Substitutions in a minibinder against a cupin domain

The target is a cupin type-2 domain-containing protein from Sandaracinus amylolyticus: MLVASKKVVIKKGEGDAYWFGGVLMEIKVTGRDTGGQMAVVEMTAPANLGAAAPLHTHAGDETLYVLEGTIRVHVGDEVTELLAGSQMHIPRDTWEYYENVSNKTARVLVTYSGAASNIDQFFREAGQRATSRDVSAIPKGAADIATITQIGKKYGIEVKAAPARPQAAAPPR

The starting design is a 77-residue helical minibinder: GDDEVRAEIARLVRERARRSALRVRGDGREPTPAEILDVLERKPFGILNYAFEQGFDDPAAIEEEMEALKAELRALQ

Structure prediction before any mutation:
């Protein structure tokens, strides 16, 4: 029974949504829907947000597909700009984060597989339930890094406690 | 020592928050204390990640300096 996968239909604007780090996280497919195989989240990063999360790893794989706008993705010490229509696969246990430093909204479809497939529970616990998708509804208050780190451990997420590199290509902004 | 590291973190946090607010503004004018405070309250991860890239590996110290700056800016409101 635990491995059963089921049909899920989530229309635009439906499903649970959470604010995390100023990003709207719309849950489209949960890990439970797929018997632990994958989860799918649509993320909306407002213009000029900057980093969408602290530097972190997942114990499962992650695939990003850019639906709209542009994101800058940091994987290890490499930085790649992704435009709409671009896709990137990020292997498990790789230090990464993305940011929106452009003046346009970015929308990204993110698939989490294997040990990362319960990511929807992470956003439920670490985020704040969204009752509006308006950027004025972004909650104030930085997420406490110690709390995010503790919650993340439950979901196979490691948050950086020390730099991956002391001078990780720190170009001036 | 430790005082020097904390002072450098404080400087870095202030500079990065100001630069982020300047970017949000987009018109080249200096951001207000309220605009800098808003960045610190809504967009902290860029500041944290930048500090890691600069070789500061103590998230608690970075958070403490961000909180100190927020308190300073709130007092100006």
């Amino acid at each position: 029974m635990l491995v059963a996968s089921k049909k899920v239909v989530i229309k635009k604007g439906e499903g649970d949504a959470y604010w995390f780090g100023g990003v709207l996280m719309e849950i489209k497919v949960t890990g439970r829907d797929t018997g632990g195989q994958m989860a799918v989240v649509e993320m909306t990063a407002p213009a000029n947000l900057g980093a969408a999360a602290p530097l972190h790893t997942h114990a499962g794989d992650e695939t990003l597909y850019v639906l709209e706008g542009t994101i800058r993705v940091h994987v290890g010490d490499e930085v790649t700009e992704l435009l709409a229509g671009s896709q990137m696969h990020i292997p498990r246990d790789t230090w990464e984060y993305y940011e929106n430093v452009s003046n346009k909204t970015a929308r990204v479809l993110v698939t989490y597989s294997g040990a990362a497939s319960n990511i929807d529970q992470f956003f439920r616990e670490a985020g704040q339930r969204a009752t509006s998708r308006d950027v004025s509804a972004i909650p104030k208050g930085a997420a406490d890094i110690a709390t995010i780190t503790q919650i993340g451990k439950k979901y196979g997420i490691e948050v950086k406690a020390a730099p991956a590199r002391p001078q990780a290509a720190a170009p001036p902004r | 020592g430790d005082d020097e590291v904390r002072a450098e973190i404080a400087r870095l946090v202030r500079e990065r928050a100001r630069r982020s607010a300047l970017r949000v503004r987009g018109d080249g004018r200096e951001p207000t204390p309220a605009e800098i405070l808003d960045v610190l309250e809504r967009k902290p991860f860029g500041i944290l990640n930048y500090a890691f890239e600069q070789g500061f590996d103590d998230p608690a110290a970075i958070e403490e300096e961000m909180e100190a700056l927020k308190a300073e800016l709130r007092a100006l409101q």

The site is mostly target loops, notably Asn48 to Leu55, Lys140 to Ala143, and Lys160 with Ala161, along with strand residues His74 and Tyr97 and helical Ile145 and Ile148. All structures and binding effects here are computed, and none has been tested experimentally. Substitutions are always in the binder, and each trial is compared with the parent sequence, the best design so far.

1. Problem: Phe52, in helix 3, packs against target Lys160 and Pro163. Does Phe52Trp weaken or strengthen predicted binding? Solution: Neither; it holds steady, and the parent sequence stays. The larger ring touches target Lys160, Ala161 and Ala162, while binder Pro59 loses Ala161, so the packing seems merely redistributed.

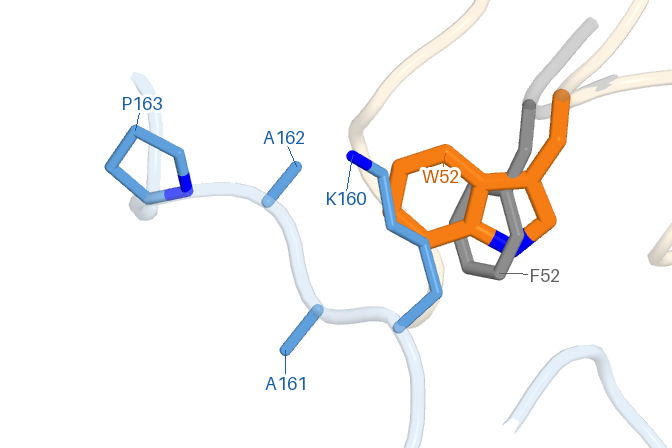
Phe52Trp beside target Lys160 to Pro163, with the old side chain gray, the new one orange and target residues blue. In every panel, a dashed line is a polar contact in that particular model; the description keeps to bonds found in a majority of the models.

2. Problem: Loop residue Arg29 has no lasting target contact. What happens to modelled binding with Arg29Ala? Solution: It stays put, and we keep arginine. Alanine makes no contact either, which probably explains the indifference.

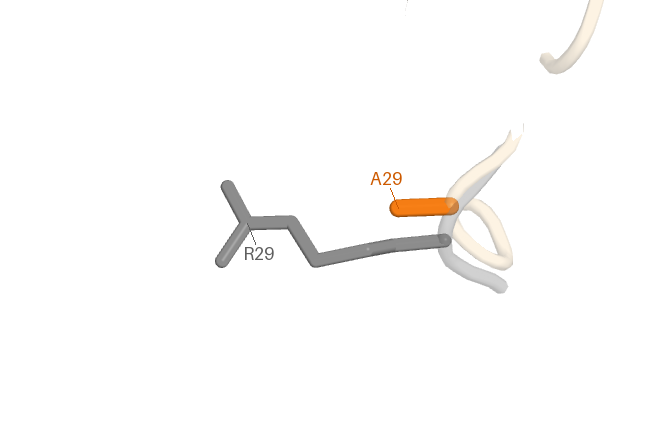
Arg29Ala, with no target residue near enough to draw.

3. Problem: Asn49, in helix 3, hydrogen-bonds to the backbone of target Ala53 and Leu55 and packs against Pro54, Leu55 and Tyr97. Does Asn49Ser enhance predicted affinity? Solution: No, it is greatly diminished, and asparagine stays. The variant cannot be placed reliably on the target. An amide can both donate and accept backbone hydrogen bonds, and serine is probably too short to replace that anchor.

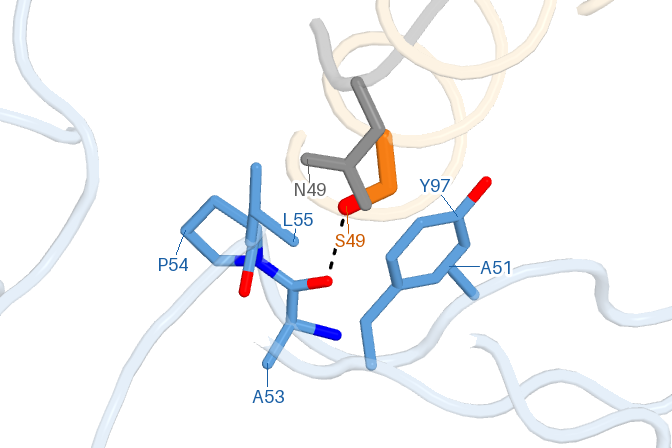
Asn49Ser with target Ala53, Pro54, Leu55 and Tyr97.

4. Problem: Glu41, in helix 2, forms a salt bridge with target Lys140 and a backbone-to-backbone hydrogen bond with Gly141. Does Glu41Asp weaken or strengthen computed binding? Solution: Neither, so the parent sequence stands. The shorter acid loses the bridge, and its backbone pairs with target Ala142 instead. The bridge apparently contributes little.

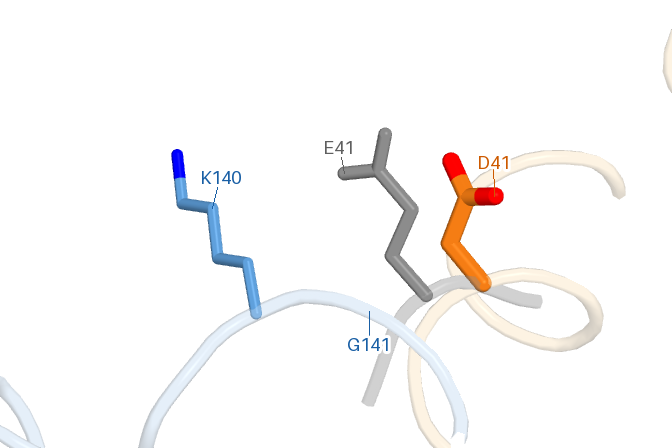
Glu41Asp with target Lys140 and Gly141.

5. Problem: Glu41 faces target Lys140 and Gly141, while loop residue Lys43 hydrogen-bonds to the backbone of target Asn48 and rests on Leu49. What does Glu41Asp+Lys43Gly do to predicted binding? Solution: It stays put, and neither substitution is kept. Asp41 holds the Gly141 backbone bond, while Gly43 only grazes Leu49. The binder shifts, losing several contacts but bringing its Val24 against target Asn48, so this edge of the interface seems adaptable.

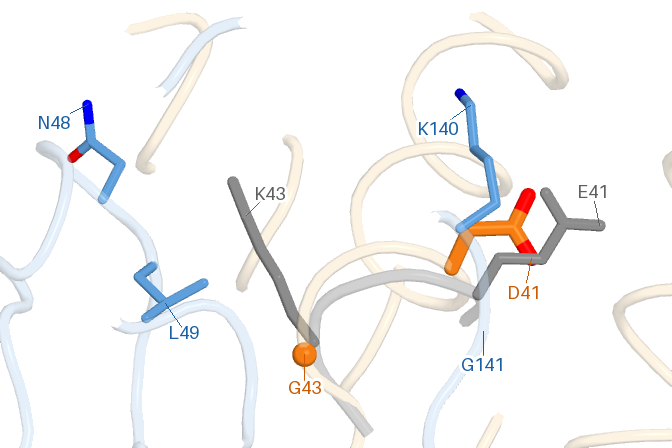
Glu41Asp+Lys43Gly with target Asn48, Leu49, Lys140 and Gly141.

6. Problem: Glu53, in helix 3, hydrogen-bonds to target Tyr97. Does Glu53Asn enhance expected affinity? Solution: No, it is comparable, and glutamate stays. Asparagine also bonds to Tyr97, suggesting that a neutral polar group serves as well as a charge in this pose.

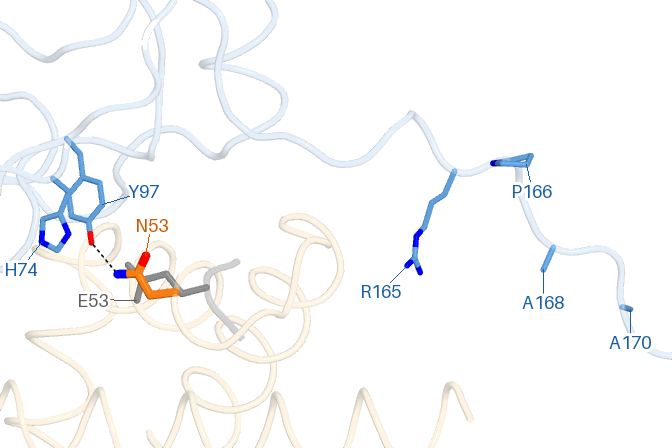
Glu53Asn with target His74, Tyr97 and nearby Arg165 and Pro166.

7. Problem: Arg42, in helix 2, hydrogen-bonds to the backbone of target Ile138 and lies against the similarly charged Lys140. Does Arg42Glu weaken or strengthen predicted binding? Solution: It strengthens it greatly, and this variant becomes the parent sequence. Glu42 bonds to the backbone of target Gly141, and the binder settles into a new position. Its Phe52 reaches target Leu55, and its Glu53 bonds to His74 and packs on Tyr97. Binder Phe45 gives up target Phe20 and Gly21, and binder Leu48 leaves Ile145. Relief of repulsion from Lys140 is a likely cause, perhaps helped by the new fit.

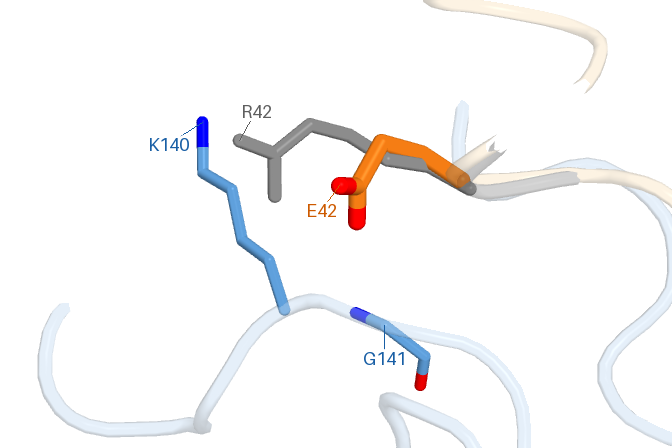
Arg42Glu with target Lys140 and Gly141, the old binder laid onto the new pose.

8. Problem: Glu67, in helix 4, makes no persistent target contact. Suppose we introduce Glu67Ser; what happens to modelled binding? Solution: It stays put, as does the parent sequence. Serine also remains clear of the target, so there is presumably little to gain or lose.

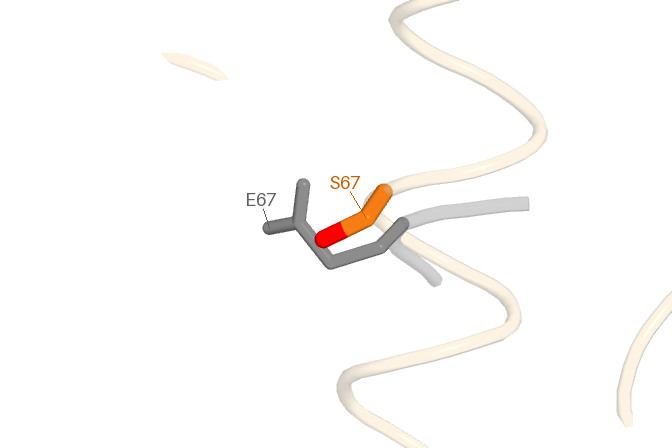
Glu67Ser, with no target residue within drawing range.

9. Problem: Glu42 bonds to the backbone of target Gly141, and Glu53 to His74 and Tyr97. Does Glu42Arg+Glu53Ala enhance predicted affinity? Solution: No, it is sharply diminished, and both glutamates stay. The pose moves, Arg42 returns to target Ile138 and Lys140, and Ala53 has no stable partner. Both the restored positive charge and the lost hydrogen bonds could hurt; this trial cannot separate them.

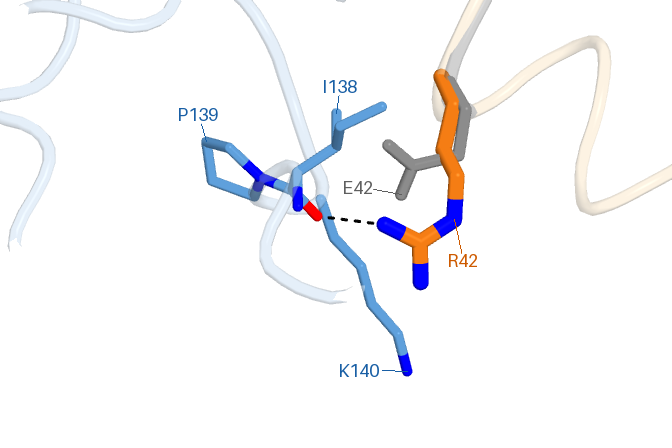
Glu42Arg with target Ile138, Pro139 and Lys140, the old binder superimposed on the new pose.

10. Problem: In helix 4, Glu63 now only brushes target Ile145 and Ala161, and Lys70 has no regular contact. Does Glu63Leu+Lys70Arg weaken or strengthen computed binding? Solution: It strengthens it, and both substitutions enter the parent sequence. Leu63 packs against Ile145, while Arg70 stays off the target. A hydrophobic partner for isoleucine is a plausible explanation, but neither substitution is tested alone.

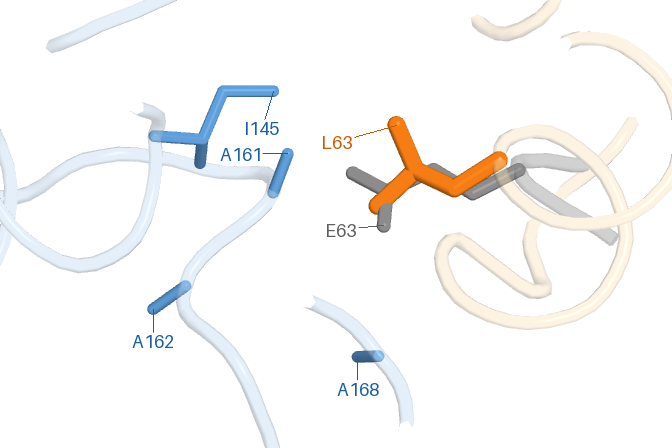
Glu63Leu with target Ile145, Ala161 and Ala162.

11. Problem: Glu42 touches target Lys140 and bonds to Gly141, while Asn49 grips the backbone of target Ala53 and Leu55. What happens to predicted binding with Glu42Gln+Asn49His? Solution: It decreases greatly, and the pair is dropped. Gln42 keeps its contacts but lacks the charge. His49 retains the packing and the Leu55 bond but loses Ala53, and binder Glu53 lets go of target His74. Trial 3 makes position 49 a suspect, though neutralizing position 42 may also cost.

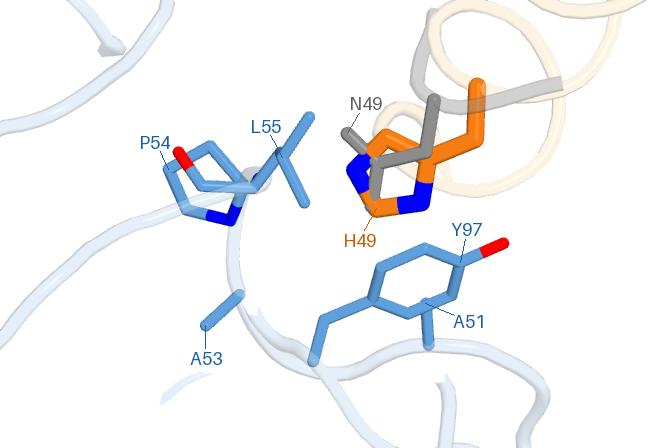
Asn49His with target Ala53, Pro54, Leu55 and Tyr97.

12. Problem: Leu63 sits against target Ile145. Does Leu63Arg enhance modelled affinity? Solution: No, it is diminished, and leucine stays. Arginine gives up Ile145 and hydrogen-bonds to the backbone of target Ala161. With charged residues of both signs appearing in less favored designs, this position seems to prefer hydrophobic packing.

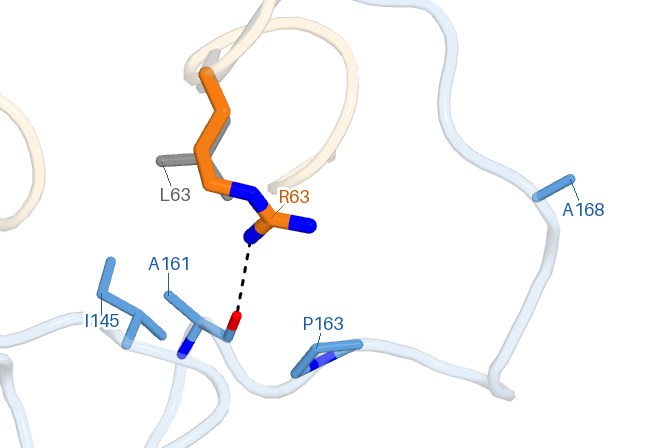
Leu63Arg with target Ile145, Ala161 and Pro163.

13. Problem: Glu42 lies against target Lys140 and bonds to the Gly141 backbone. Does Glu42Arg alone weaken or strengthen predicted binding? Solution: It weakens it greatly, so glutamate stays. Arginine loses the Gly141 bond and puts positive charge beside Lys140. Binder Glu41 and Pro44 lose target Ala142, and binder Phe52 loses Leu55. This mirrors trial 7, supporting repulsion as a cause, and suggests that arginine alone could account for trial 9.

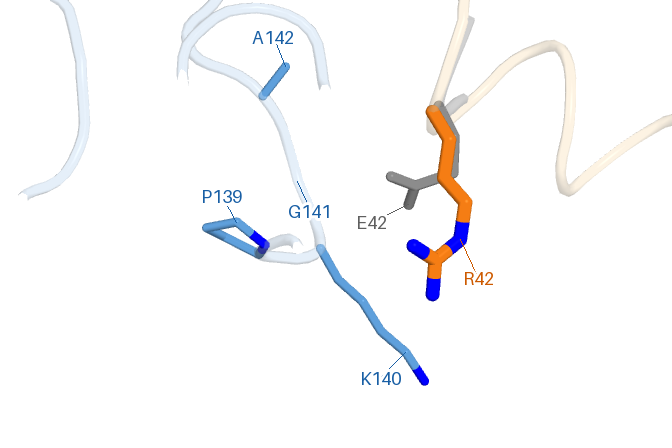
Glu42Arg with target Pro139, Lys140, Gly141 and Ala142.

14. Problem: Leu48 in helix 3 and Pro59 in helix 4 both pack against target Ala161. What does Leu48Gln+Pro59Val do to expected binding? Solution: It decreases greatly, and neither is carried forward. Gln48 only skims target Pro54, Ile145 and Lys160. Val59 touches Lys160, Ala161 and Ala162, but binder Phe52 loses Ala161. A polar amide may suit this largely nonpolar patch poorly, or removing proline may alter the start of helix 4.

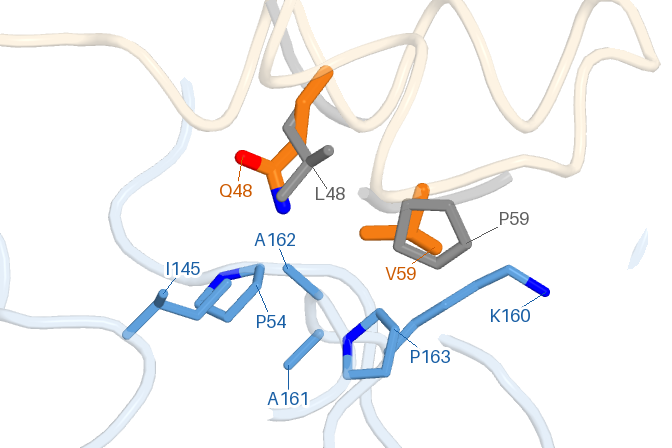
Leu48Gln+Pro59Val with target Pro54, Ile145 and Lys160 to Pro163.

15. Problem: Arg23, in helix 1, rests on target Val101, and Leu48 on target Ala161. Does Arg23Lys+Leu48Met enhance predicted affinity? Solution: No, it is greatly diminished, and the parent sequence stands. Lys23 keeps Val101 and adds a bond to its backbone, Met48 turns to target Ile145, and binder Phe52 again loses Ala161. Disturbed packing there may matter, but the contacts do not readily explain so large a drop, and neither substitution can be blamed alone.

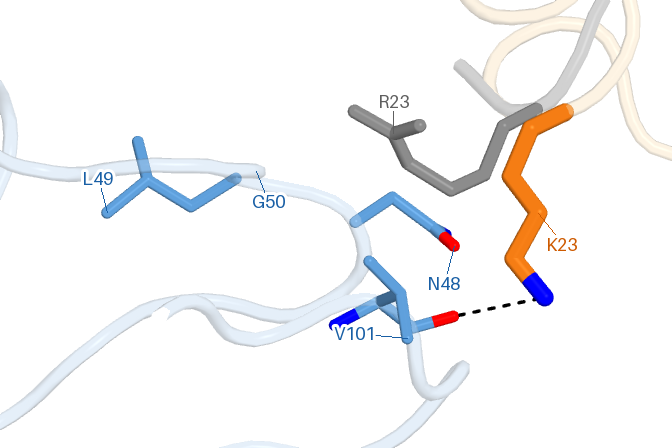
Arg23Lys with target Asn48, Leu49, Gly50 and Val101.

The best design carries Arg42Glu+Glu63Leu+Lys70Arg and has a confidently modelled interface, with predicted binding far better than the start: GDDEVRAEIARLVRERARRSALRVRGDGREPTPAEILDVLEEKPFGILNYAFEQGFDDPAAILEEMEALRAELRALQ

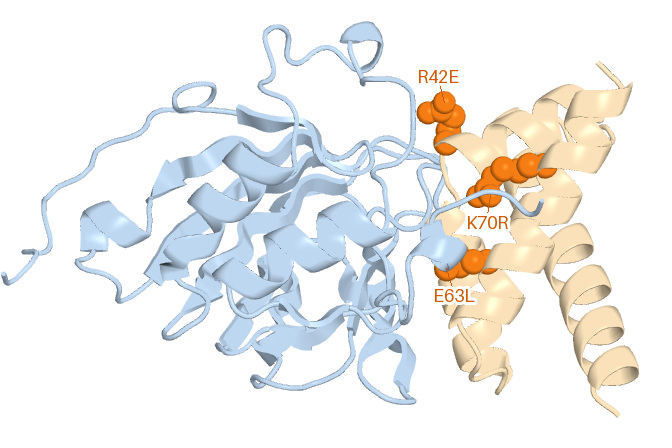
The final complex, with the target pale blue, the binder pale orange and the substituted side chains as orange spheres.

What does this target want from a binder? The predictions favor an interface centered on helix 3, with asparagine at 49 to bond to the backbone of target Ala53 and Leu55. Binder Phe45 covers target Ala52 to Pro54, Ile145 and Ile148, although it is never varied. Position 52 accepts either aromatic residue tried, and a polar residue at 53 reaches target Tyr97, with glutamate also engaging His74. On either side, the models favor glutamate at 42, beside target Lys140 and Gly141, and hydrophobic leucine at 63, against target Ile145.

The predictions argue against arginine at 42 or 63 and serine at 49. They also counsel keeping Leu48, Pro59 and Arg23, and avoiding histidine at 49, though that evidence comes only from paired substitutions. The changes tried at binder positions 29, 41, 43 and 67 make little computed difference.